A single tryptophan, the only one in the chain, sits among acidic side chains at the binding site of this target, a DUF2314 domain-containing protein from Pseudomonadota. The binder is a nanobody, numbered sequentially rather than by an antibody scheme. All structures and binding outcomes here are computed, with no measurements behind them.

Target: MVKYELDNGEEMHADAPETFYLPPLDVRNNIKPEDTVKLVFRIEHDNGFDVERMWVDVKSVTSTGYIGILDNDPYCTEELKSGEVIEFEPKHVIQIYEV

Starting nanobody: QVQLVESGGGSVQAGGSLRLSCAASGNVRSLRAMGWFRQGPGKEREGVASIRTRSGSIYYTDSVKGRFTISQDNAKNTIYLQMNSLKPEDTAMYFCAGATSVYGQELLESKVTYWGRGTQVTVSS

Modelled complex:
């Protein structure tokens, strides 16, 4: 199992307020099943981490956040694939796919 | 309800090229993947290529890698299959497929929700 972490988009904004933005919290708190969201994956490998921004299809809302299915294949590894179950929170959401 | 309409099939000599199109209409927002399957004479239908409509992630079966290219035009709700370096073994009825949910890299036949009527591709020696 490849190890990954999701970067906190609120912290990314706080670190770079003039260049990094994310949806308002009330929008990120109101994500529904069938929405698709972009998260920042920090993916571990032998020489450190690679960071990839990838889409996740939301399947359910939980008491602490969301469960979804990864919709991208990462560039940096073959050990994390589309179809993997991803747990995340509103703080991780950097974009919502506009239909 | 989604309707899928294929076009671009035909006959070509080995080494030639064809480009298939599949236009989707109806509730196209429900689609999460579109792709191509084919069924050759006396064979089971097999997946050829697919694309995730939102992420753009692409899958190819091994026998077509490097020769076939799938692409999408979301403004037209259309996918394409550019087939180069065609071989007689590529002769088949090609079906457009659409799915409203996906797991894993490959669009499995059991997960397909909507099928087109198919377009014939014939590659002569």
């Amino acid at each position: 199992m490849v190890k990954y972490e999701l970067d906190n988009g609120e912290e990314m904004h706080a670190d770079a307020p003039e260049t990094f933005y994310l949806p308002p919290l009330d929008v990120r708190n109101n994500i529904k099943p069938e929405d698709t969201v972009k998260l920042v994956f920090r993916i571990e490998h032998d020489n450190g981490f690679d960071v990839e921004r990838m889409w996740v299809d939301v399947k359910s809302v939980t008491s602490t956040g969301y469960i979804g299915i990864l919709d991208n294949d990462p560039y940096c590894t073959e050990e994390l694939k589309s179809g993997e179950v991803i747990e995340f929170e509103p703080k991780h959401v950097i974009q919502i796919y506009e239909v | 309800q989604v309707q899928l309409v294929e076009s671009g099939g035909g006959s070509v000599q080995a080494g030639g090229s064809l480009r298939l199109s599949c236009a989707a209409s109806g509730n196209v927002r429900s689609l999460r993947a579109m792709g191509w399957f084919r069924q050759g004479p006396g064979k089971e239908r097999e997946g050829v290529a697919s694309i995730r409509t939102r992420s753009g992630s692409i899958y190819y079966t091994d026998s077509v890698k490097g020769r076939f290219t799938i692409s999408q035009d979301n403004a037209k709700n259309t996918i394409y299959l550019q087939m180069n370096s065609l071989k007689p073994e590529d002769t088949a009825m090609y079906f457009c497929a659409g799915a409203t949910s996906v797991y894993g890299q490959e669009l499995l036949e059991s997960k397909v929700t909507y099928w087109g009527r198919g377009t014939q591709v014939t590659v002569s020696s």

Each mutant is compared with the parent sequence, the best design up to that point. Edits are always in the nanobody.

## Mutant 1: positions 102 and 105

Problem: Does p.Val102Ile + p.Gln105Arg raise, lower or preserve binding? In CDR3, Val102 has no lasting contact, while Gln105 hydrogen-bonds to target Asp73 and rests against Lys81.

Solution: It raises predicted binding and becomes the parent sequence. Ile102 grazes target Ile69, and Arg105 forms a salt bridge with Asp73, despite the like charge of Lys81 nearby. The bridge plausibly helps, but the two edits cannot be credited separately.

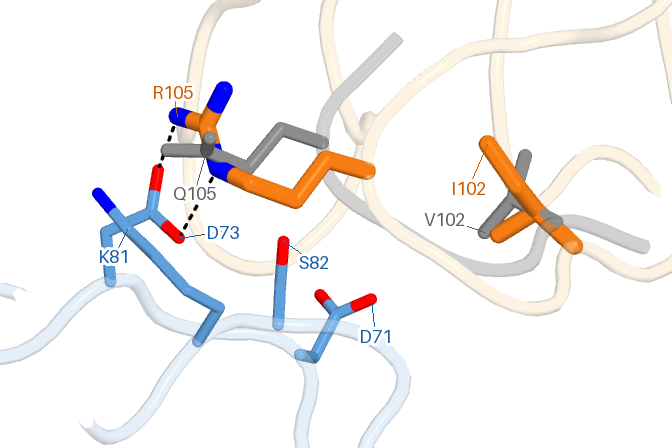
p.Val102Ile + p.Gln105Arg near target Asp71, Asp73, Lys81 and Ser82, with old side chains gray, new ones orange and target residues blue. Each close-up shows one of several predicted models, with close polar atoms joined by dashes; the description keeps to bonds found in a majority of the models.

## Mutant 2: position 54

Problem: Where does p.Arg54Tyr stand against the parent sequence? Arg54, in CDR2, hydrogen-bonds to target Thr36 and lies against Tyr97.

Solution: Far behind in predicted binding. No reliable complex emerges. A rigid, neutral ring may be a poor substitute for a flexible cation on this acidic surface.

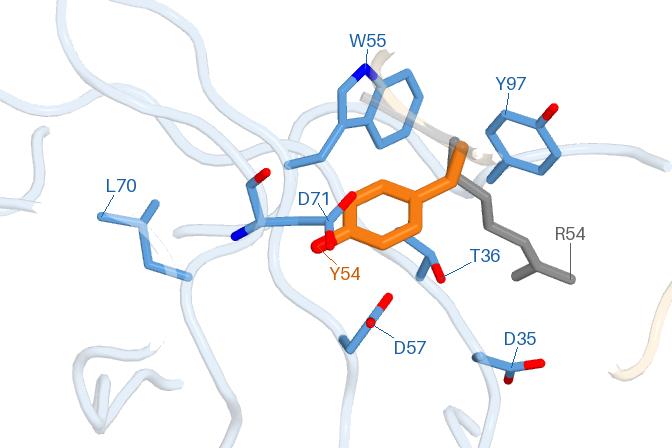
p.Arg54Tyr overlaid on the parent pose, near target Thr36, Trp55 and Tyr97.

## Mutant 3: position 29

Problem: Is p.Arg29Phe a gain-of-binding mutant? Arg29, in CDR1, leans on target Val99.

Solution: No, it is predicted to lose binding. Phenylalanine might seem a natural partner for valine, but the binding pose becomes uncertain, leaving no contacts to explain the loss.

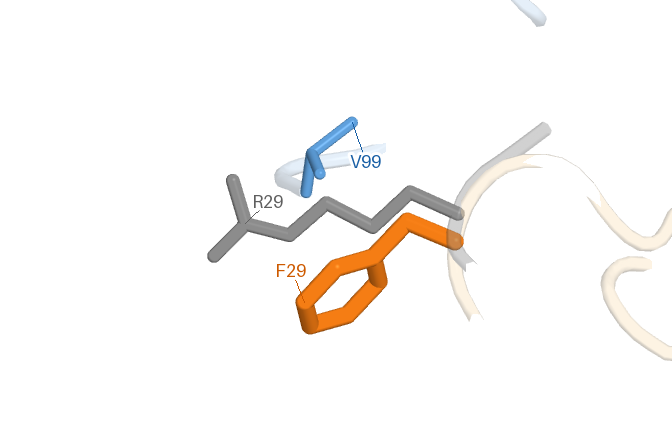
p.Arg29Phe beside target Val99.

## Mutant 4: position 111

Problem: Does p.Lys111Glu strengthen, weaken or preserve binding? Lys111, in CDR3, makes no persistent contact with the target.

Solution: It strengthens modelled binding and is carried forward. Glu111 stays clear of the target too, but nanobody Ser101 gains hydrogen bonds to target Glu34 and Lys59, and nanobody Tyr103 settles against Lys59. The charge reversal may act indirectly, through the loop's shape.

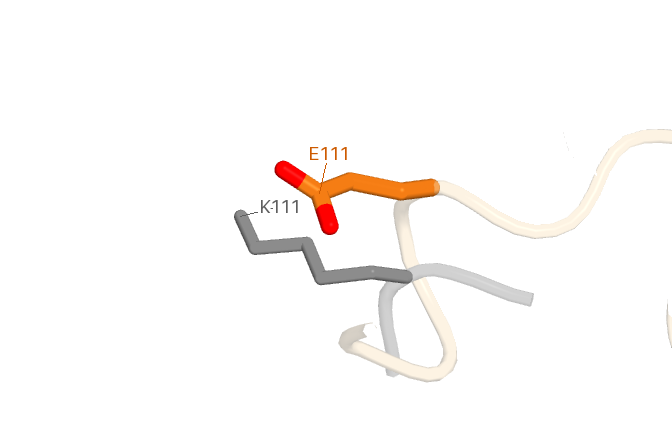
p.Lys111Glu, with no target residue close enough to draw.

## Mutant 5: position 105

Problem: How does p.Arg105Ser compare with the parent sequence? Arg105 pairs with target Asp73, presses on Lys81 and now hydrogen-bonds to Ser82.

Solution: It falls far behind in the prediction. Ser105 hydrogen-bonds to target Ser82, backbone included, but reaches neither Asp73 nor Lys81. Those bonds apparently cannot replace a long, charged side chain.

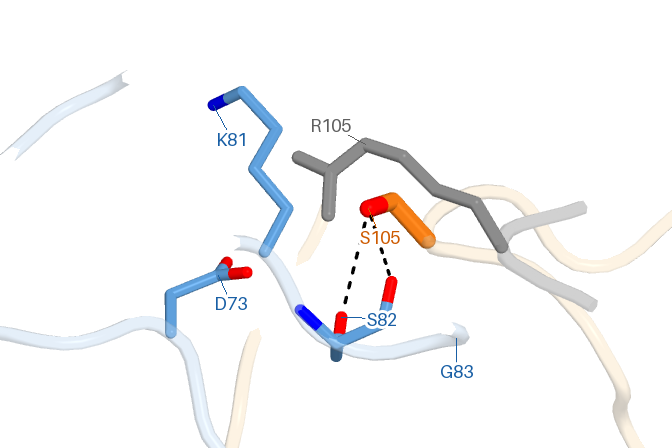
p.Arg105Ser with target Asp73, Lys81, Ser82 and Gly83.

## Mutant 6: position 101

Problem: Should p.Ser101Ala count as a gain in binding? Ser101, in CDR3, hydrogen-bonds to target Glu34 and Lys59.

Solution: No, computed binding drops. Ala101 only brushes Lys59, and nanobody Arg105 loses its bond to target Ser82. Alanine is serine without the hydroxyl, so that group likely helps hold the loop in place.

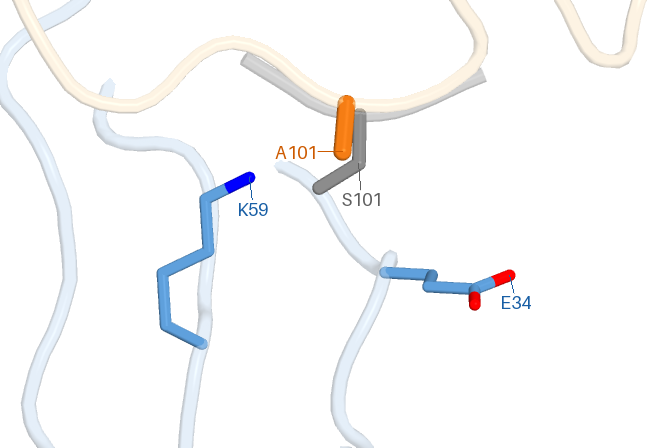
p.Ser101Ala with target Glu34 and Lys59.

## Mutant 7: position 29

Problem: Does p.Arg29Pro raise, lower or preserve binding? Arg29 still rests on target Val99.

Solution: It raises predicted binding, and proline joins the parent sequence. Pro29 touches the same valine, so contacts alone do not explain the gain. Proline restricts the backbone and may steady CDR1 in a way arginine and phenylalanine cannot.

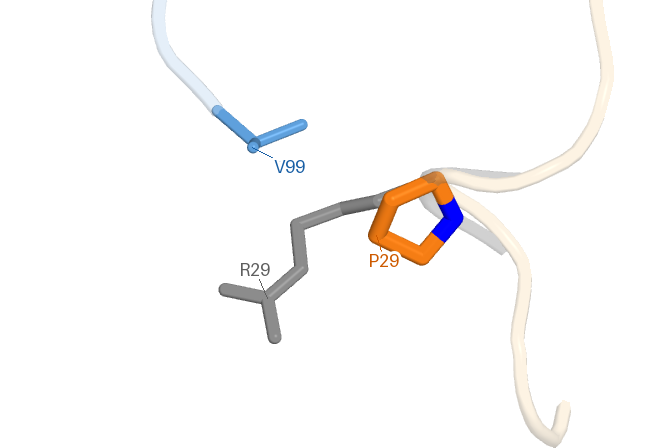
p.Arg29Pro beside target Val99.

## Mutant 8: positions 54 and 55

Problem: Where does p.Arg54Tyr + p.Ser55Asp stand? In CDR2, Arg54 contacts target Thr36 and Tyr97, while Ser55 makes several hydrogen bonds with Asp71 and touches Asn72.

Solution: Far behind the parent sequence in modelled binding, without a trustworthy pose. Asp55 could repel target Asp71, but Tyr54 alone already caused a large loss, so the aspartate's share is unknown.

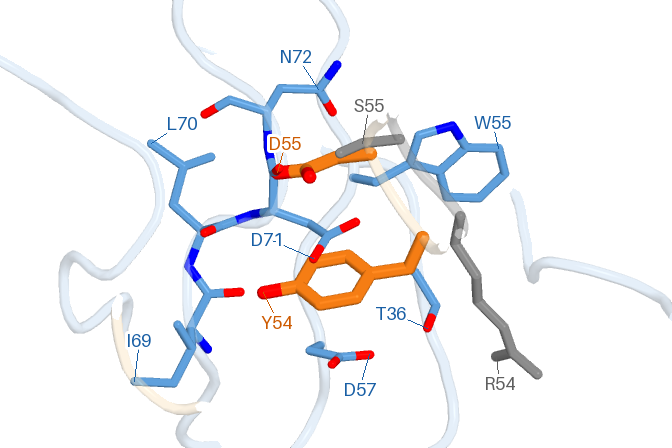
p.Arg54Tyr + p.Ser55Asp overlaid on the parent pose, near target Thr36, Trp55, Asp71 and Asn72.

## Mutant 9: position 32

Problem: Does p.Arg32Glu gain binding? Arg32, in CDR1, hydrogen-bonds to the backbone of target Glu34 and forms a salt bridge with Asp57.

Solution: No, the predicted loss is large. Glu32 finds a salt bridge with target Lys59 but sits against the negative Asp57. Nanobody Arg52 and Arg54 now pair with Asp57, while Ser101 lets go of Glu34. The new bridges seem not to offset the repulsion and lost bonds.

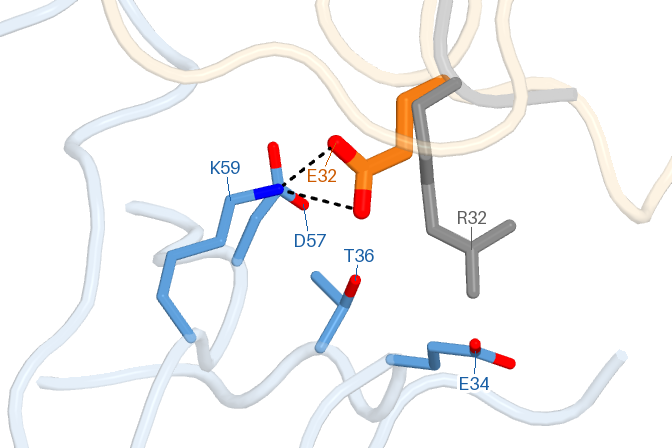
p.Arg32Glu with target Glu34, Thr36, Asp57 and Lys59.

## Mutant 10: position 105

Problem: Does p.Arg105Leu improve, reduce or preserve binding? Arg105 engages target Asp73, Lys81 and Ser82.

Solution: It sharply reduces computed binding. Leu105 merely skims target Ser82 and Gly83. Hydrophobic bulk does not rescue what serine lost, again suggesting a need for reach and positive charge.

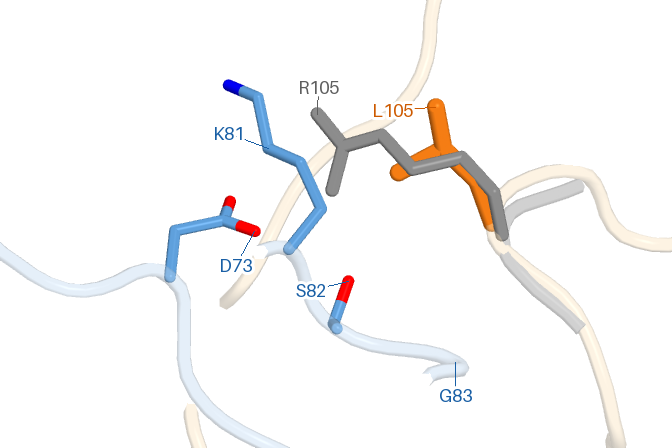
p.Arg105Leu with target Asp73, Lys81, Ser82 and Gly83.

## Mutant 11: position 101

Problem: Where does p.Ser101Ile rank against the parent sequence? Here Ser101 hydrogen-bonds to target Glu34.

Solution: Far behind, by prediction. Ile101 holds no lasting contact, and nanobody Arg105 again loses its bond to target Ser82. Like alanine, isoleucine lacks a hydroxyl, and its branched bulk may disturb the loop further.

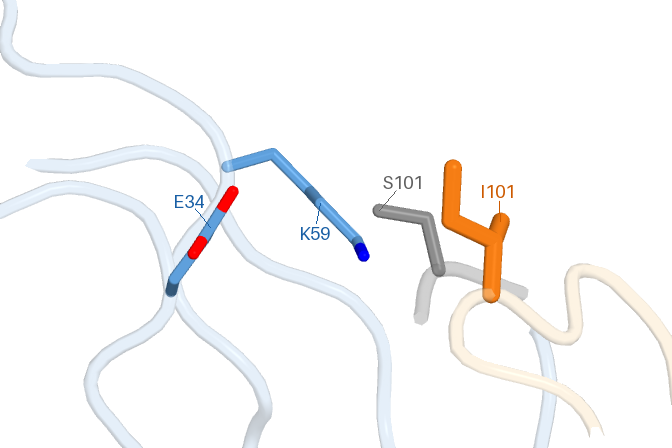
p.Ser101Ile with target Glu34 and Lys59.

## Mutant 12: positions 32 and 105

Problem: Is p.Arg32Asn + p.Arg105Glu a gain-of-binding mutant? Arg32 and Arg105 form salt bridges with target Asp57 and Asp73, respectively.

Solution: No, predicted binding falls steeply, and the nanobody cannot be placed reliably. Neither replacement can form a salt bridge with aspartate, a likely cause, though the blame cannot be divided between them.

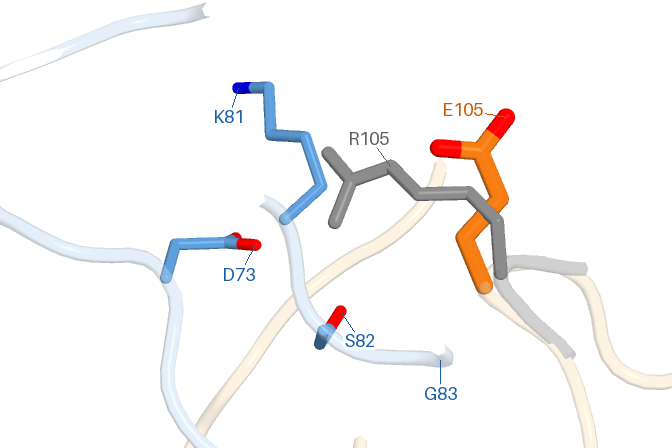
p.Arg105Glu overlaid on the parent pose, near target Asp73, Lys81, Ser82 and Gly83.

## Mutant 13: position 57

Problem: Does p.Ser57Glu raise, lower or preserve binding? Nanobody Ser57, in CDR2, hydrogen-bonds to the backbone of target Asp71 and Asp73 and touches Asn72.

Solution: It lowers modelled binding. Glu57 keeps the Asn72 contact and the Asp73 backbone bond but loses the bond to Asp71. Its negative charge also lies near Asp73, probably adding repulsion.

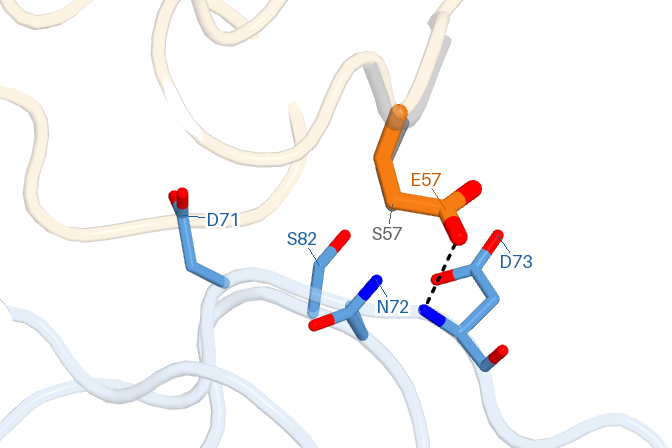
p.Ser57Glu with target Asp71, Asn72, Asp73 and Ser82.

## Mutant 14: position 103

Problem: Where does p.Tyr103Phe stand? Tyr103, in CDR3, lies against target Lys59.

Solution: About level in predicted binding, so the parent sequence keeps tyrosine. Phe103 makes the same contact, suggesting that the hydroxyl contributes little.

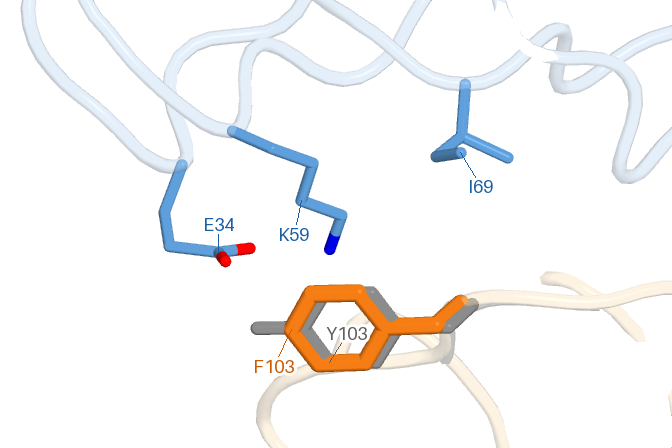
p.Tyr103Phe with target Glu34, Lys59 and Ile69.

## Mutant 15: position 103

Problem: Should p.Tyr103Asp be considered a gain in binding? The ring of Tyr103 rests on target Lys59.

Solution: No, computed binding declines. Asp103 forms a salt bridge with Lys59, but nanobody Ser101 loses its bond to target Glu34. The ring's broad surface appears more useful here than a charge pair.

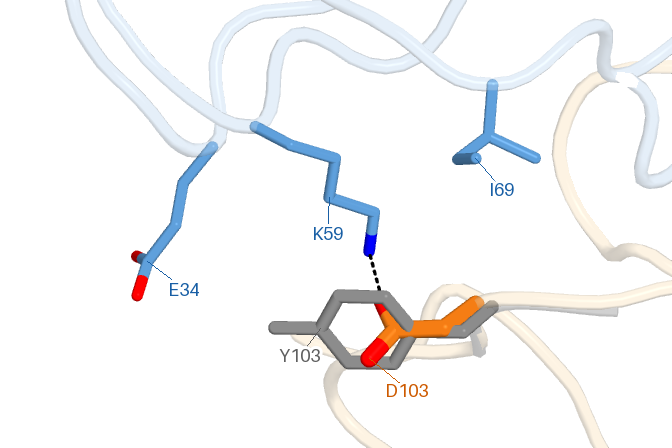
p.Tyr103Asp with target Glu34, Lys59 and Ile69.

## Mutant 16: position 103

Problem: Does p.Tyr103Thr strengthen, weaken or preserve binding? Tyr103's partner remains target Lys59.

Solution: It greatly weakens predicted binding. Thr103 leaves Lys59 and only grazes target Ile69 and Gly83. CDR2 gains contacts, but nanobody Ser101 and Arg105 lose their bonds to Glu34 and Ser82. Offering Lys59 neither ring nor charge may explain why threonine fares worse than aspartate.

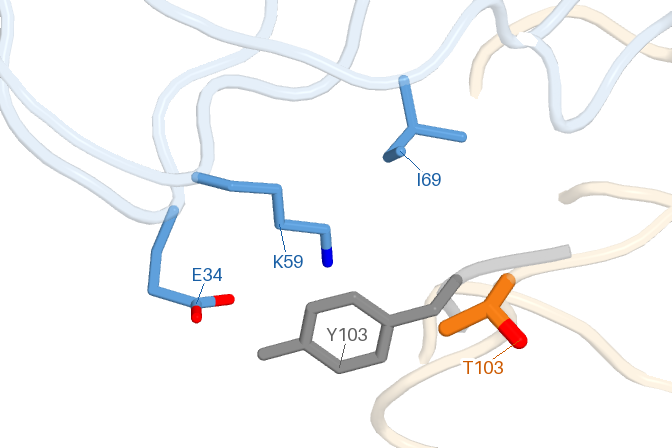
p.Tyr103Thr with target Glu34, Lys59 and Ile69.

## The resulting design

The best design is mutant 7, carrying p.Arg29Pro + p.Val102Ile + p.Gln105Arg + p.Lys111Glu. It is predicted to bind far better than the starting nanobody, with a confidently modelled interface.

Final nanobody: QVQLVESGGGSVQAGGSLRLSCAASGNVPSLRAMGWFRQGPGKEREGVASIRTRSGSIYYTDSVKGRFTISQDNAKNTIYLQMNSLKPEDTAMYFCAGATSIYGRELLESEVTYWGRGTQVTVSS

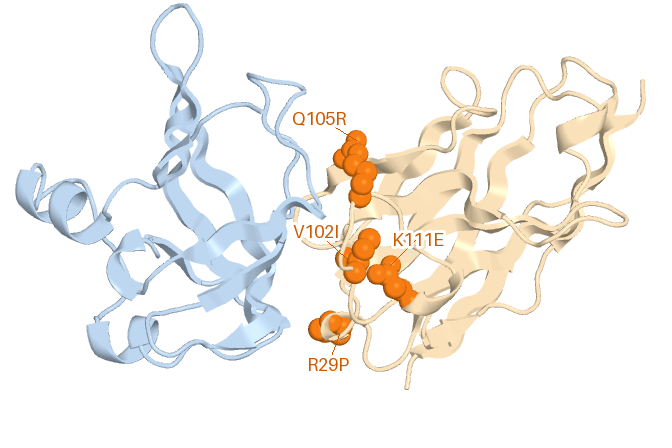
The final complex, with the target pale blue, the nanobody pale orange and side chains that differ from the start as orange spheres.

## What this target wants

The predictions favor arginines facing the target's aspartates: nanobody Arg32 at Asp57, Arg105 at Asp73, and Arg52, never itself edited, at Asp71. They also favor keeping Arg54 against target Thr36 and Tyr97.

Small hydroxyl side chains suit the close polar contacts, with nanobody Ser55 and Ser57 along target Asp71 to Asp73, and Ser101 at Glu34. Position 103 prefers an aromatic ring against target Lys59, and position 29 does best with proline beside Val99. Ile102, whose backbone bonds to Lys59 in the final model, is never tested alone.

The models argue against acidic side chains beside the target's aspartates, hydrophobic replacements at nanobody positions 101 and 105, and trading the ring at 103 for a salt bridge. Negative charge can still help away from the contact surface, as Glu111 suggests.